Designing a nanobody against 4-oxalocrotonate tautomerase

The target was 4-oxalocrotonate tautomerase, a bacterial enzyme from the Oceanospirillaceae. The site lay mostly on helices, where acidic side chains were interspersed with hydrophobic ones. All structures and binding effects described here came from computational prediction, not laboratory measurement.

Target sequence: MPVVIFTLPEGMADADGCRQLTQLACEAFARVMDAPSERIRAYVTQTGPHAAWTGGGLNNAAFYQFFVLNDRSSEIVAELHKTFCALLEDVIQADKSQIRGVCQRVHPDDWGIAGLAASSVRKAELSSRNCR

Starting nanobody: QVQLQESGGGLVQAGGSLRLSCAASGTDFVLLIGGWYRQAPGKEREFVATINISGNTNYADSVKGRFTISRDNAKNTVYLQMNSLKPEDTAVYYCAVRVLLRTARFTREDYWGQGTQVTVSS

A model of the two together, with the target as the first chain:
Amino acid sequence: MPVVIFTLPEGMADADGCRQLTQLACEAFARVMDAPSERIRAYVTQTGPHAAWTGGGLNNAAFYQFFVLNDRSSEIVAELHKTFCALLEDVIQADKSQIRGVCQRVHPDDWGIAGLAASSVRKAELSSRNCR
Amino acid sequence: QVQLQESGGGLVQAGGSLRLSCAASGTDFVLLIGGWYRQAPGKEREFVATINISGNTNYADSVKGRFTISRDNAKNTVYLQMNSLKPEDTAVYYCAVRVLLRTARFTREDYWGQGTQVTVSS
Repeated sequence: MPVVIFTLPEGMADADGCRQLTQLACEAFARVMDAPSERIRAYVTQTGPHAAWTGGGLNNAAFYQFFVLNDRSSEIVAELHKTFCALLEDVIQADKSQIRGVCQRVHPDDWGIAGLAASSVRKAELSSRNCR
Repeated sequence: QVQLQESGGGLVQAGGSLRLSCAASGTDFVLLIGGWYRQAPGKEREFVATINISGNTNYADSVKGRFTISRDNAKNTVYLQMNSLKPEDTAVYYCAVRVLLRTARFTREDYWGQGTQVTVSS
């Protein structure tokens, strides 16, 4: 269920860099979330030439978006920001000062798992986390 | 916990070669970045070379073209091949690694070796 998407300018990572970034991101995401790794999705998308601009020049900045259910604590979200930033810096040498990312919190009714809502598929698990 | 084992230092004549090795061992870690630093007597520790998990390398200007850093990910080992050695390369060489510890929260940690002496005689 948790998903992370890295958006990278063309040339920032080669195929091996993308493979290692996505593999390590999945592993780290699963550990921080205390979730089965098979639930995690990690993707790299690359912008084409001249398809990205940072104010003042051509874009050499990495971006990430990650999606979690809306019951995850701010502490967990903060750890994920640190984690994805660190992976971009250490695995593909992204410039840390230029890295930006966002967390998208998703209501369980709005998250699809094999065509069903997470509120249905994960009902017992979500009730336990909400103390309900 | 990660332990570093450095080897390959010693005495060599100018123009010679040495290969330093740094093997990282322990449980549940990923070696993200490996590198070498050196400190000559009376001088500050200086950067020599780094290599990240993707194979990207960086070198100090003073060693470019003579030194090559490499890694074996299966062995968690970082190598420094030092060719065309000069007396000014004489120093204690330190391996340094950044790892991702596979704890419950995945923690980044830095570890340093004990250092190995390289002496280049003229």

Residues are numbered sequentially along each chain, not by an antibody scheme. Initially, the binder's CDR1 touched target Leu24 and Asp90, while CDR2 lay against target Gln20, Val91 and Gln93. In CDR3, Arg98 formed a salt bridge with target Asp90, Arg102 with Glu27, and Arg108 with Glu89 and Asp90. A script chose the mutations, each time modifying the best design so far.

The first design combined p.Ser54Ala in CDR2 with p.Leu100Phe in CDR3, and the predicted effect on binding was positive. Binder Ser54 had hydrogen-bonded to the backbone of target Val91, whereas alanine only brushed that area. Binder Leu100 had scarcely reached target Leu87, but phenylalanine rested against it. The added hydrophobic contact may have outweighed the lost bond, although neither mutation was tested alone. Both were carried forward.

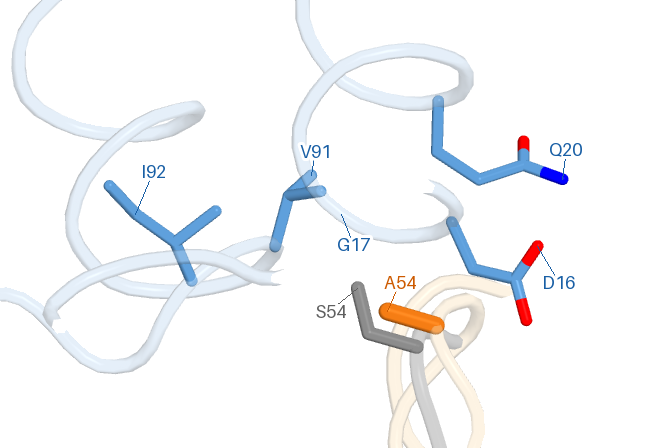
The p.Ser54Ala mutation near target Asp16, Gly17, Gln20 and Val91, with the old side chain gray, the new one orange and target residues blue. Here and below, any dashes link polar atoms that lie close in one sampled model; the discussion ignores those that don't recur across predictions.

For p.Arg98Lys in CDR3, predicted binding was lower. Lysine still touched target Asp90 but lost the salt bridge, and binder Phe100 and Phe106 lost contact with target Leu87 and Glu27, respectively. Positive charge alone seemed insufficient, perhaps because arginine's longer, forked side chain met the carboxylate better. The mutation was dropped.

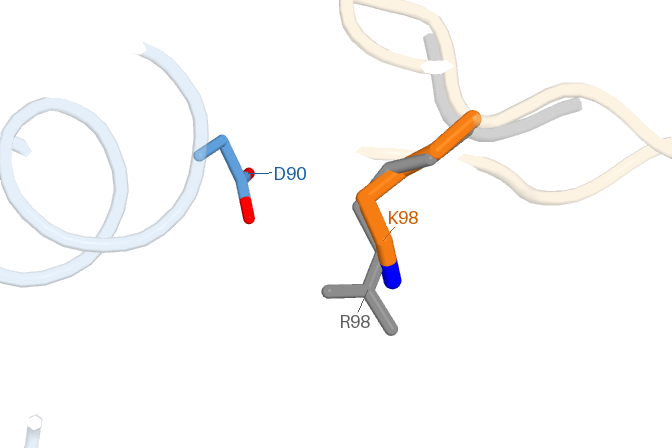
The p.Arg98Lys mutation beside target Asp90.

With p.Ile33Arg in CDR1 and p.Arg108Tyr in CDR3, modelled affinity sank far below the best design so far. The binder could not be placed reliably, so only the former contacts offered clues. Its Ile33 had rested against target Asp90, and tyrosine could not reproduce Arg108's salt bridges to target Glu89 and Asp90. Neither mutation was kept.

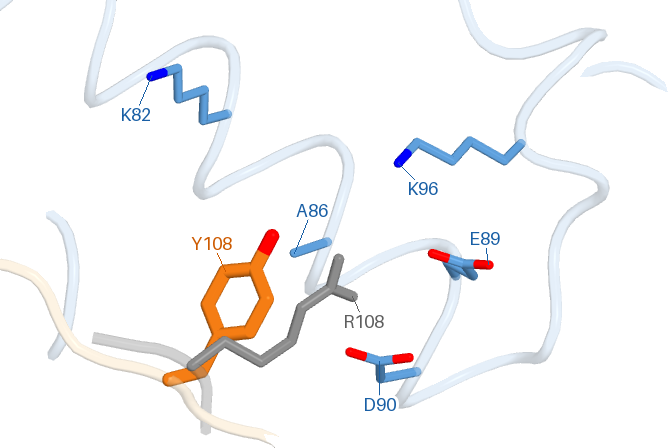
The p.Arg108Tyr mutation near target Ala86, Glu89, Asp90 and Lys96.

The computed effect of p.Val30Ile, p.Arg98Lys and p.Arg102Asn together was strongly negative, with no dependable pose. Binder Val30, in CDR1, had touched target Leu24. The other mutations removed the arginines paired with target Asp90 and Glu27, plausibly weakening both ends of the site. All three were discarded.

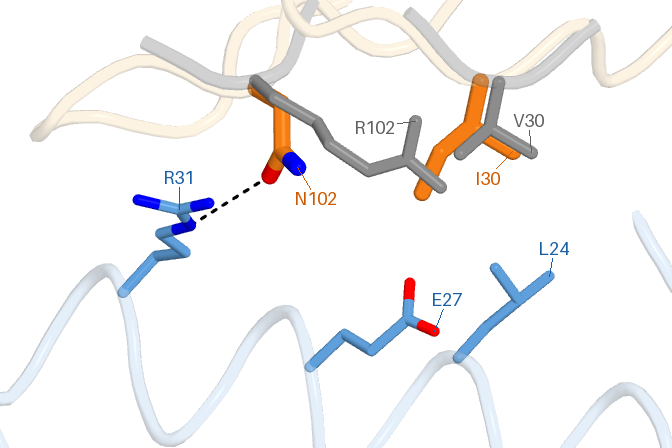
The p.Arg102Asn and p.Val30Ile mutations near target Leu24, Glu27 and Arg31.

For p.Ile33Gly with p.Arg102Ile, predicted binding was much lower, and the pose was uncertain. Glycine left no side chain to cover target Asp90, and isoleucine offered no charge to target Glu27. Either loss could have mattered, and the pair was dropped.

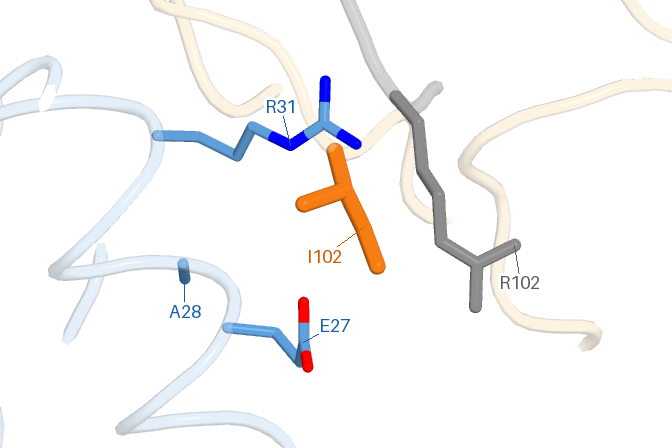
The p.Arg102Ile mutation near target Glu27, Ala28 and Arg31.

The p.Asn56Ile variant's modelled affinity rose above the best design so far. In CDR2, asparagine had by now merely rested against target Gln93, while isoleucine contacted both Gln93 and Ile92. Binder Asn52 lost a hydrogen bond to Gln93, but the added hydrophobic contact apparently more than compensated. This mutation was carried forward.

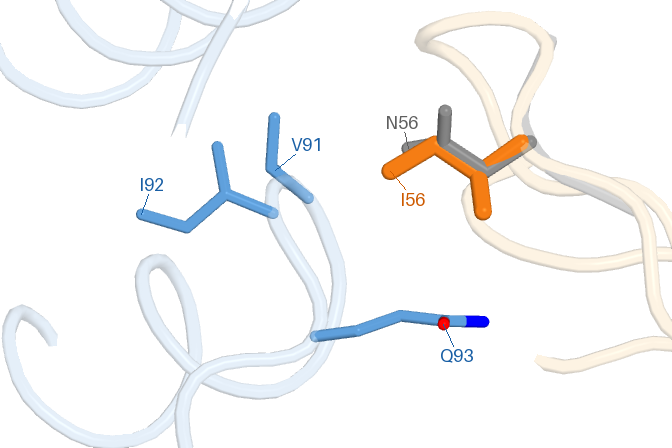
The p.Asn56Ile mutation beside target Val91, Ile92 and Gln93.

The predicted effect of p.Arg102His was negative. Histidine made a backbone hydrogen bond to target Arg31 but lost arginine's packing and its salt bridge to target Glu27. Being shorter and mostly uncharged, it probably suited that acid poorly, even though it removed a positive charge from beside Arg31. Arginine stayed.

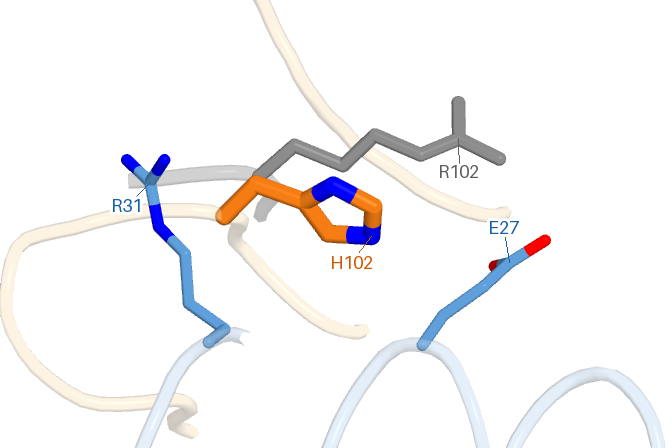
The p.Arg102His mutation beside target Glu27 and Arg31.

For p.Ala104Trp in CDR3, computed binding was about steady. Alanine had grazed target Arg31, and the much larger tryptophan only grazed Arg31 and Val32. There seemed to be room for the ring, but it found little to grip, and the best design so far was unchanged.

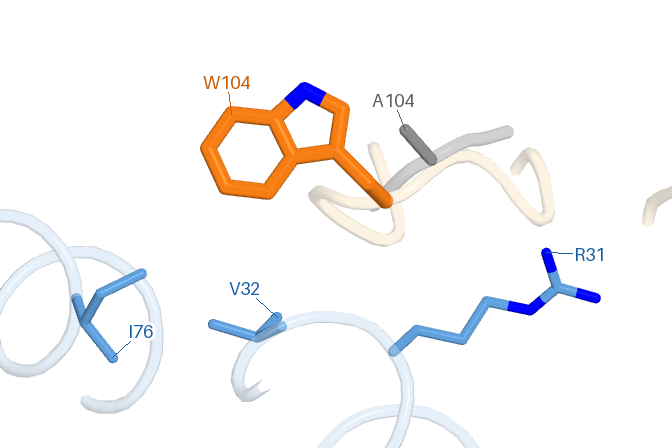
The p.Ala104Trp mutation near target Arg31, Val32 and Ile76.

The p.Ala54Glu variant's predicted affinity fell far below the best design so far, and no trustworthy pose emerged. Binder Ala54 had lightly touched target Asp16, Gly17, Gln20 and Val91. Glutamate may have crowded this spot or been repelled by Asp16, and it was not kept.

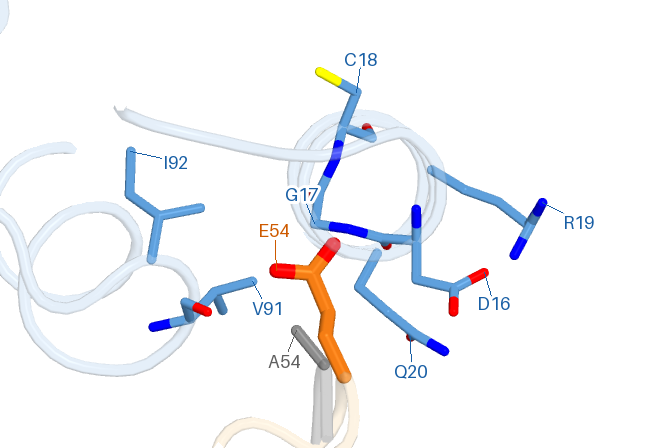
The p.Ala54Glu mutation near target Asp16, Gly17, Gln20 and Val91, with the variant laid onto the earlier design's pose.

The modelled effect of p.Arg98Tyr with p.Arg105Asp, both in CDR3, was sharply negative, leaving the binder's placement unresolved. The arginines had formed salt bridges with target Asp90 and Glu79, respectively. Tyrosine removed one positive charge and aspartate reversed the other, probably turning attraction into repulsion. Both were discarded.

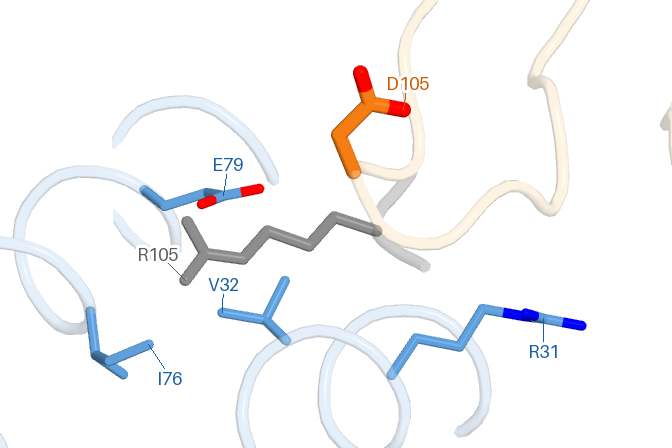
The p.Arg105Asp mutation near target Ile76 and Glu79, overlaid on the earlier design's pose.

For p.Ala54Ser with p.Phe100Arg, predicted binding was far lower, without a reliable pose. Serine had been accommodated at binder position 54 in the starting design, so suspicion fell on the charged arginine replacing a ring against hydrophobic target Leu87. That remained an inference, and neither was kept.

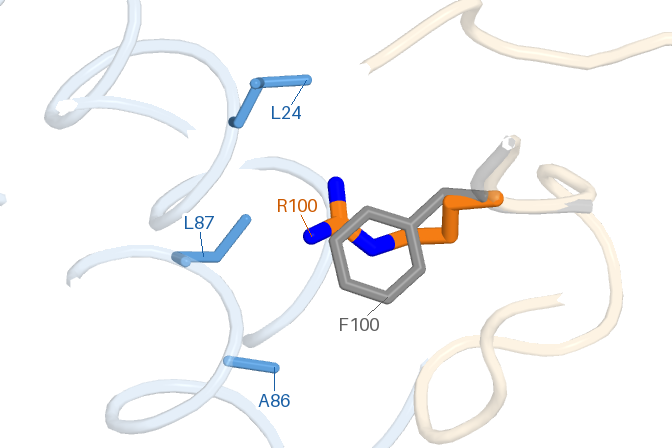
The p.Phe100Arg mutation near target Leu24, Ala86 and Leu87, superimposed on the earlier design's pose.

With p.Ala54Tyr and p.Phe100Leu, computed affinity dropped far below the best design so far, and the arrangement of the complex was uncertain. Tyrosine may have been too bulky beside target Gly17 and Gln20, while leucine restored a side chain that had hardly reached target Leu87. The pair was set aside.

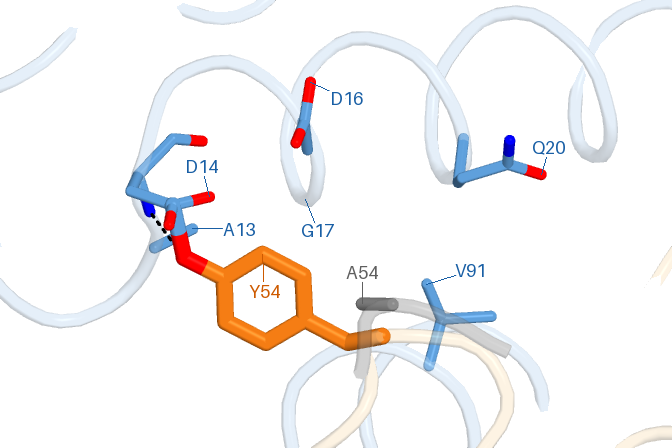
The p.Ala54Tyr mutation near target Asp16, Gly17, Gln20 and Val91.

The predicted effect of p.Ile53Leu, p.Phe100Ser and p.Ala104Glu was strongly negative, and no credible pose was found. Binder Ile53, in CDR2, had fitted against target Gln20, Leu24 and Val91, and leucine changed its branching. Serine removed the ring from target Leu87, and glutamate added an acid near target Arg31. Their effects could not be separated, and none was retained.

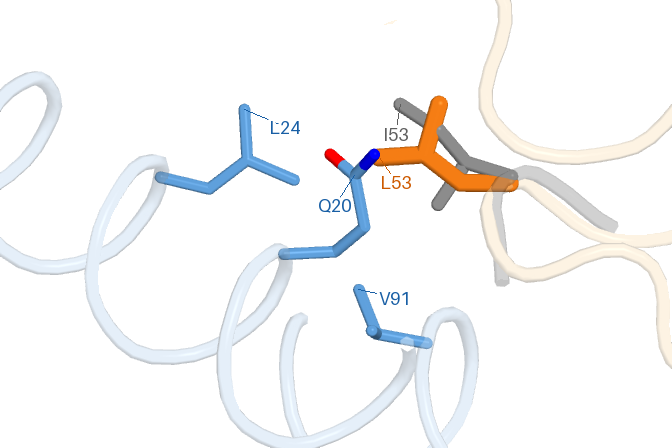
The p.Ile53Leu mutation near target Gln20, Leu24 and Val91, laid onto the earlier design's pose.

For p.Arg98Lys, now in the binder carrying Ile56, modelled binding was again lower. Lysine only skimmed target Asp90, and a new hydrogen bond from binder Asn58 to target Gln93 apparently did not make up for the missing salt bridge. Arginine remained.

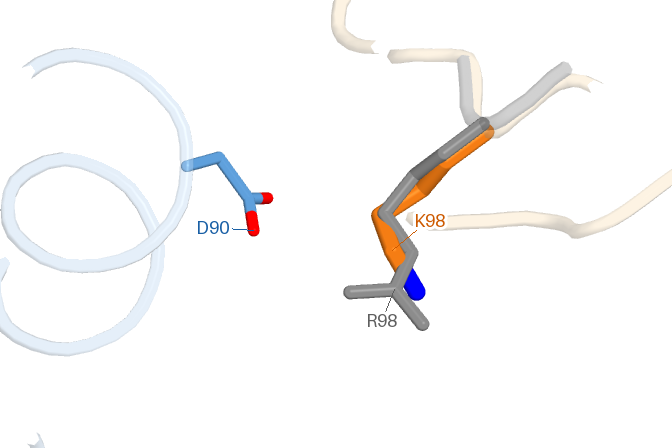
The p.Arg98Lys mutation next to target Asp90.

With p.Leu32Phe, p.Asn58Phe and p.Arg105Gly, predicted affinity sank well below the best design so far, and the binder had no dependable placement. The rings added bulk where CDR1's Leu32 had met target Asp90 and CDR2's Asn58 had brushed target Gln93. Glycine removed the side chain paired with target Glu79. Crowding or lost charge could have been responsible, and all three were dropped.

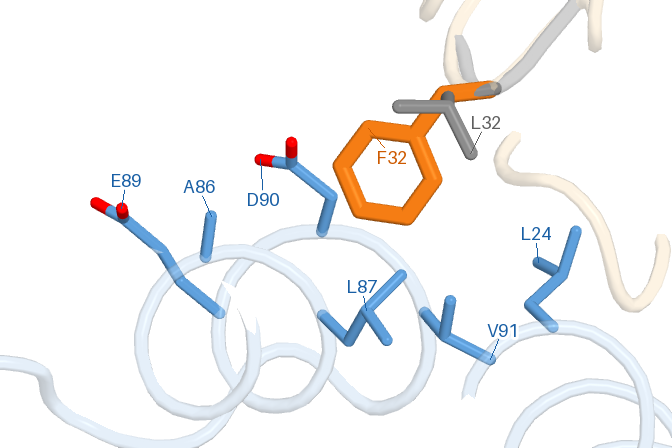
The p.Leu32Phe mutation near target Leu87, Asp90 and Val91, overlaid on the earlier design's pose.

The computed effect of p.Thr103Glu with p.Arg108Gln, both in CDR3, was heavily negative, with the pose in doubt. Binder Thr103 had made a backbone hydrogen bond to target Arg31. Glutamate added negative charge near an already acidic site, while neutral glutamine could not form salt bridges with target Glu89 and Asp90. Neither was kept.

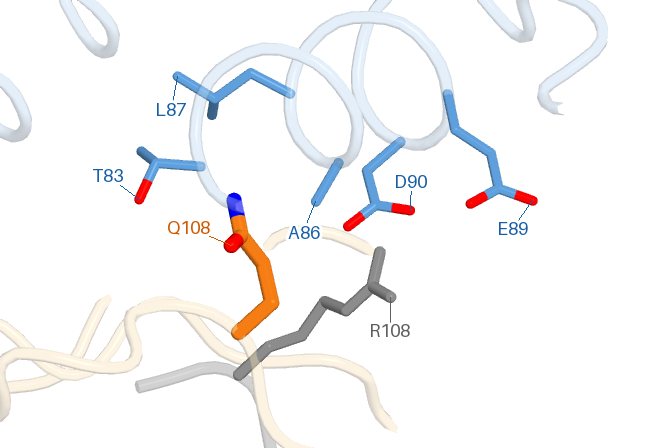
The p.Arg108Gln mutation near target Ala86, Glu89 and Asp90.

For p.Arg102Gln, predicted binding was much lower. Glutamine hydrogen-bonded to target Glu27 and contacted target Arg31 through packing and a backbone hydrogen bond, but the salt bridge was gone. As with histidine, lost charge was the likely cause, although the contacts did not explain why this drop was larger. The mutation was discarded.

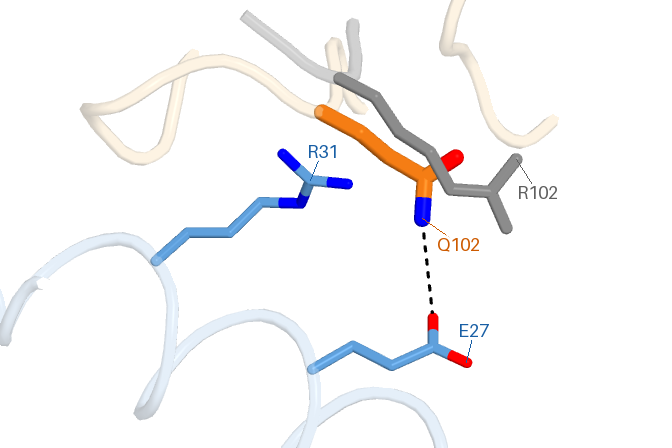
The p.Arg102Gln mutation beside target Glu27 and Arg31.

With p.Leu32Ile, p.Thr103Asn and p.Ala104Trp, modelled affinity rose above the best design so far. Binder Ile32 preserved contact with target Asp90, while Asn103 lost the backbone hydrogen bond to target Arg31. Binder Trp104 now lay against target Glu79 and formed a backbone-to-backbone hydrogen bond with target Val32, and binder Phe100 also reached target Ala86. Since tryptophan alone had been neutral, the accompanying mutations may have helped the loop settle differently. All three were kept.

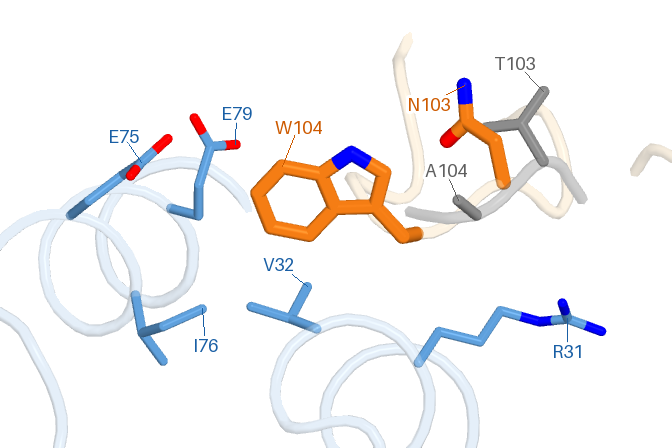
The p.Ala104Trp and p.Thr103Asn mutations near target Arg31, Val32 and Glu79.

That design was the best overall, with a confidently modelled interface and predicted binding far better than at the start. It carried p.Leu32Ile, p.Ser54Ala, p.Asn56Ile, p.Leu100Phe, p.Thr103Asn and p.Ala104Trp.

Final nanobody: QVQLQESGGGLVQAGGSLRLSCAASGTDFVLIIGGWYRQAPGKEREFVATINIAGITNYADSVKGRFTISRDNAKNTVYLQMNSLKPEDTAVYYCAVRVFLRNWRFTREDYWGQGTQVTVSS

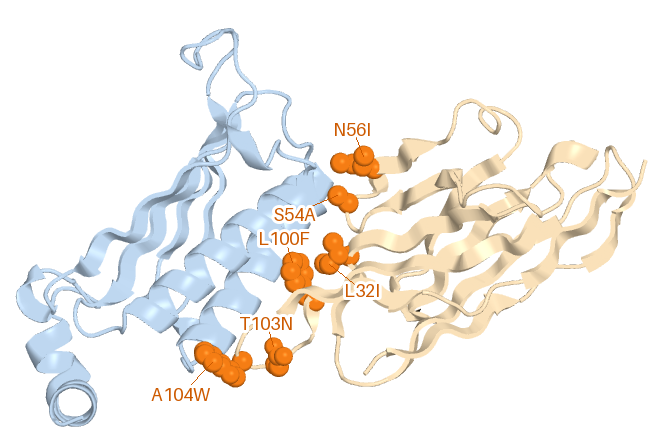
The final complex, with the target pale blue, the binder pale orange and side chains that differ from the start as orange spheres.

For this target, the predictions favored CDR3 arginines facing the acidic residues: binder Arg98 with target Asp90, Arg102 with Glu27, Arg105 with Glu75 and Glu79, and Arg108 with Glu89 and Asp90. The evidence was clearest at positions 98 and 102, where single mutations lowered predicted binding. Positions 105 and 108 were changed only alongside others.

Around those charges, the predictions favored hydrophobic contacts: binder Ile56 against target Ile92, Phe100 against Ala86 and Leu87, and a small residue at position 54. Binder Val30, Ile32, Ile33, Ile53 and Phe106 completed the packing, and Asn52 bonded to the target backbone, though none was tested alone. Trp104 accompanied a gain only with Ile32 and Asn103. The changes to avoid, by these predictions, were replacing the interface arginines (even with lysine at 98), putting an acidic or bulky residue at 54, and giving up the aromatic ring at 100.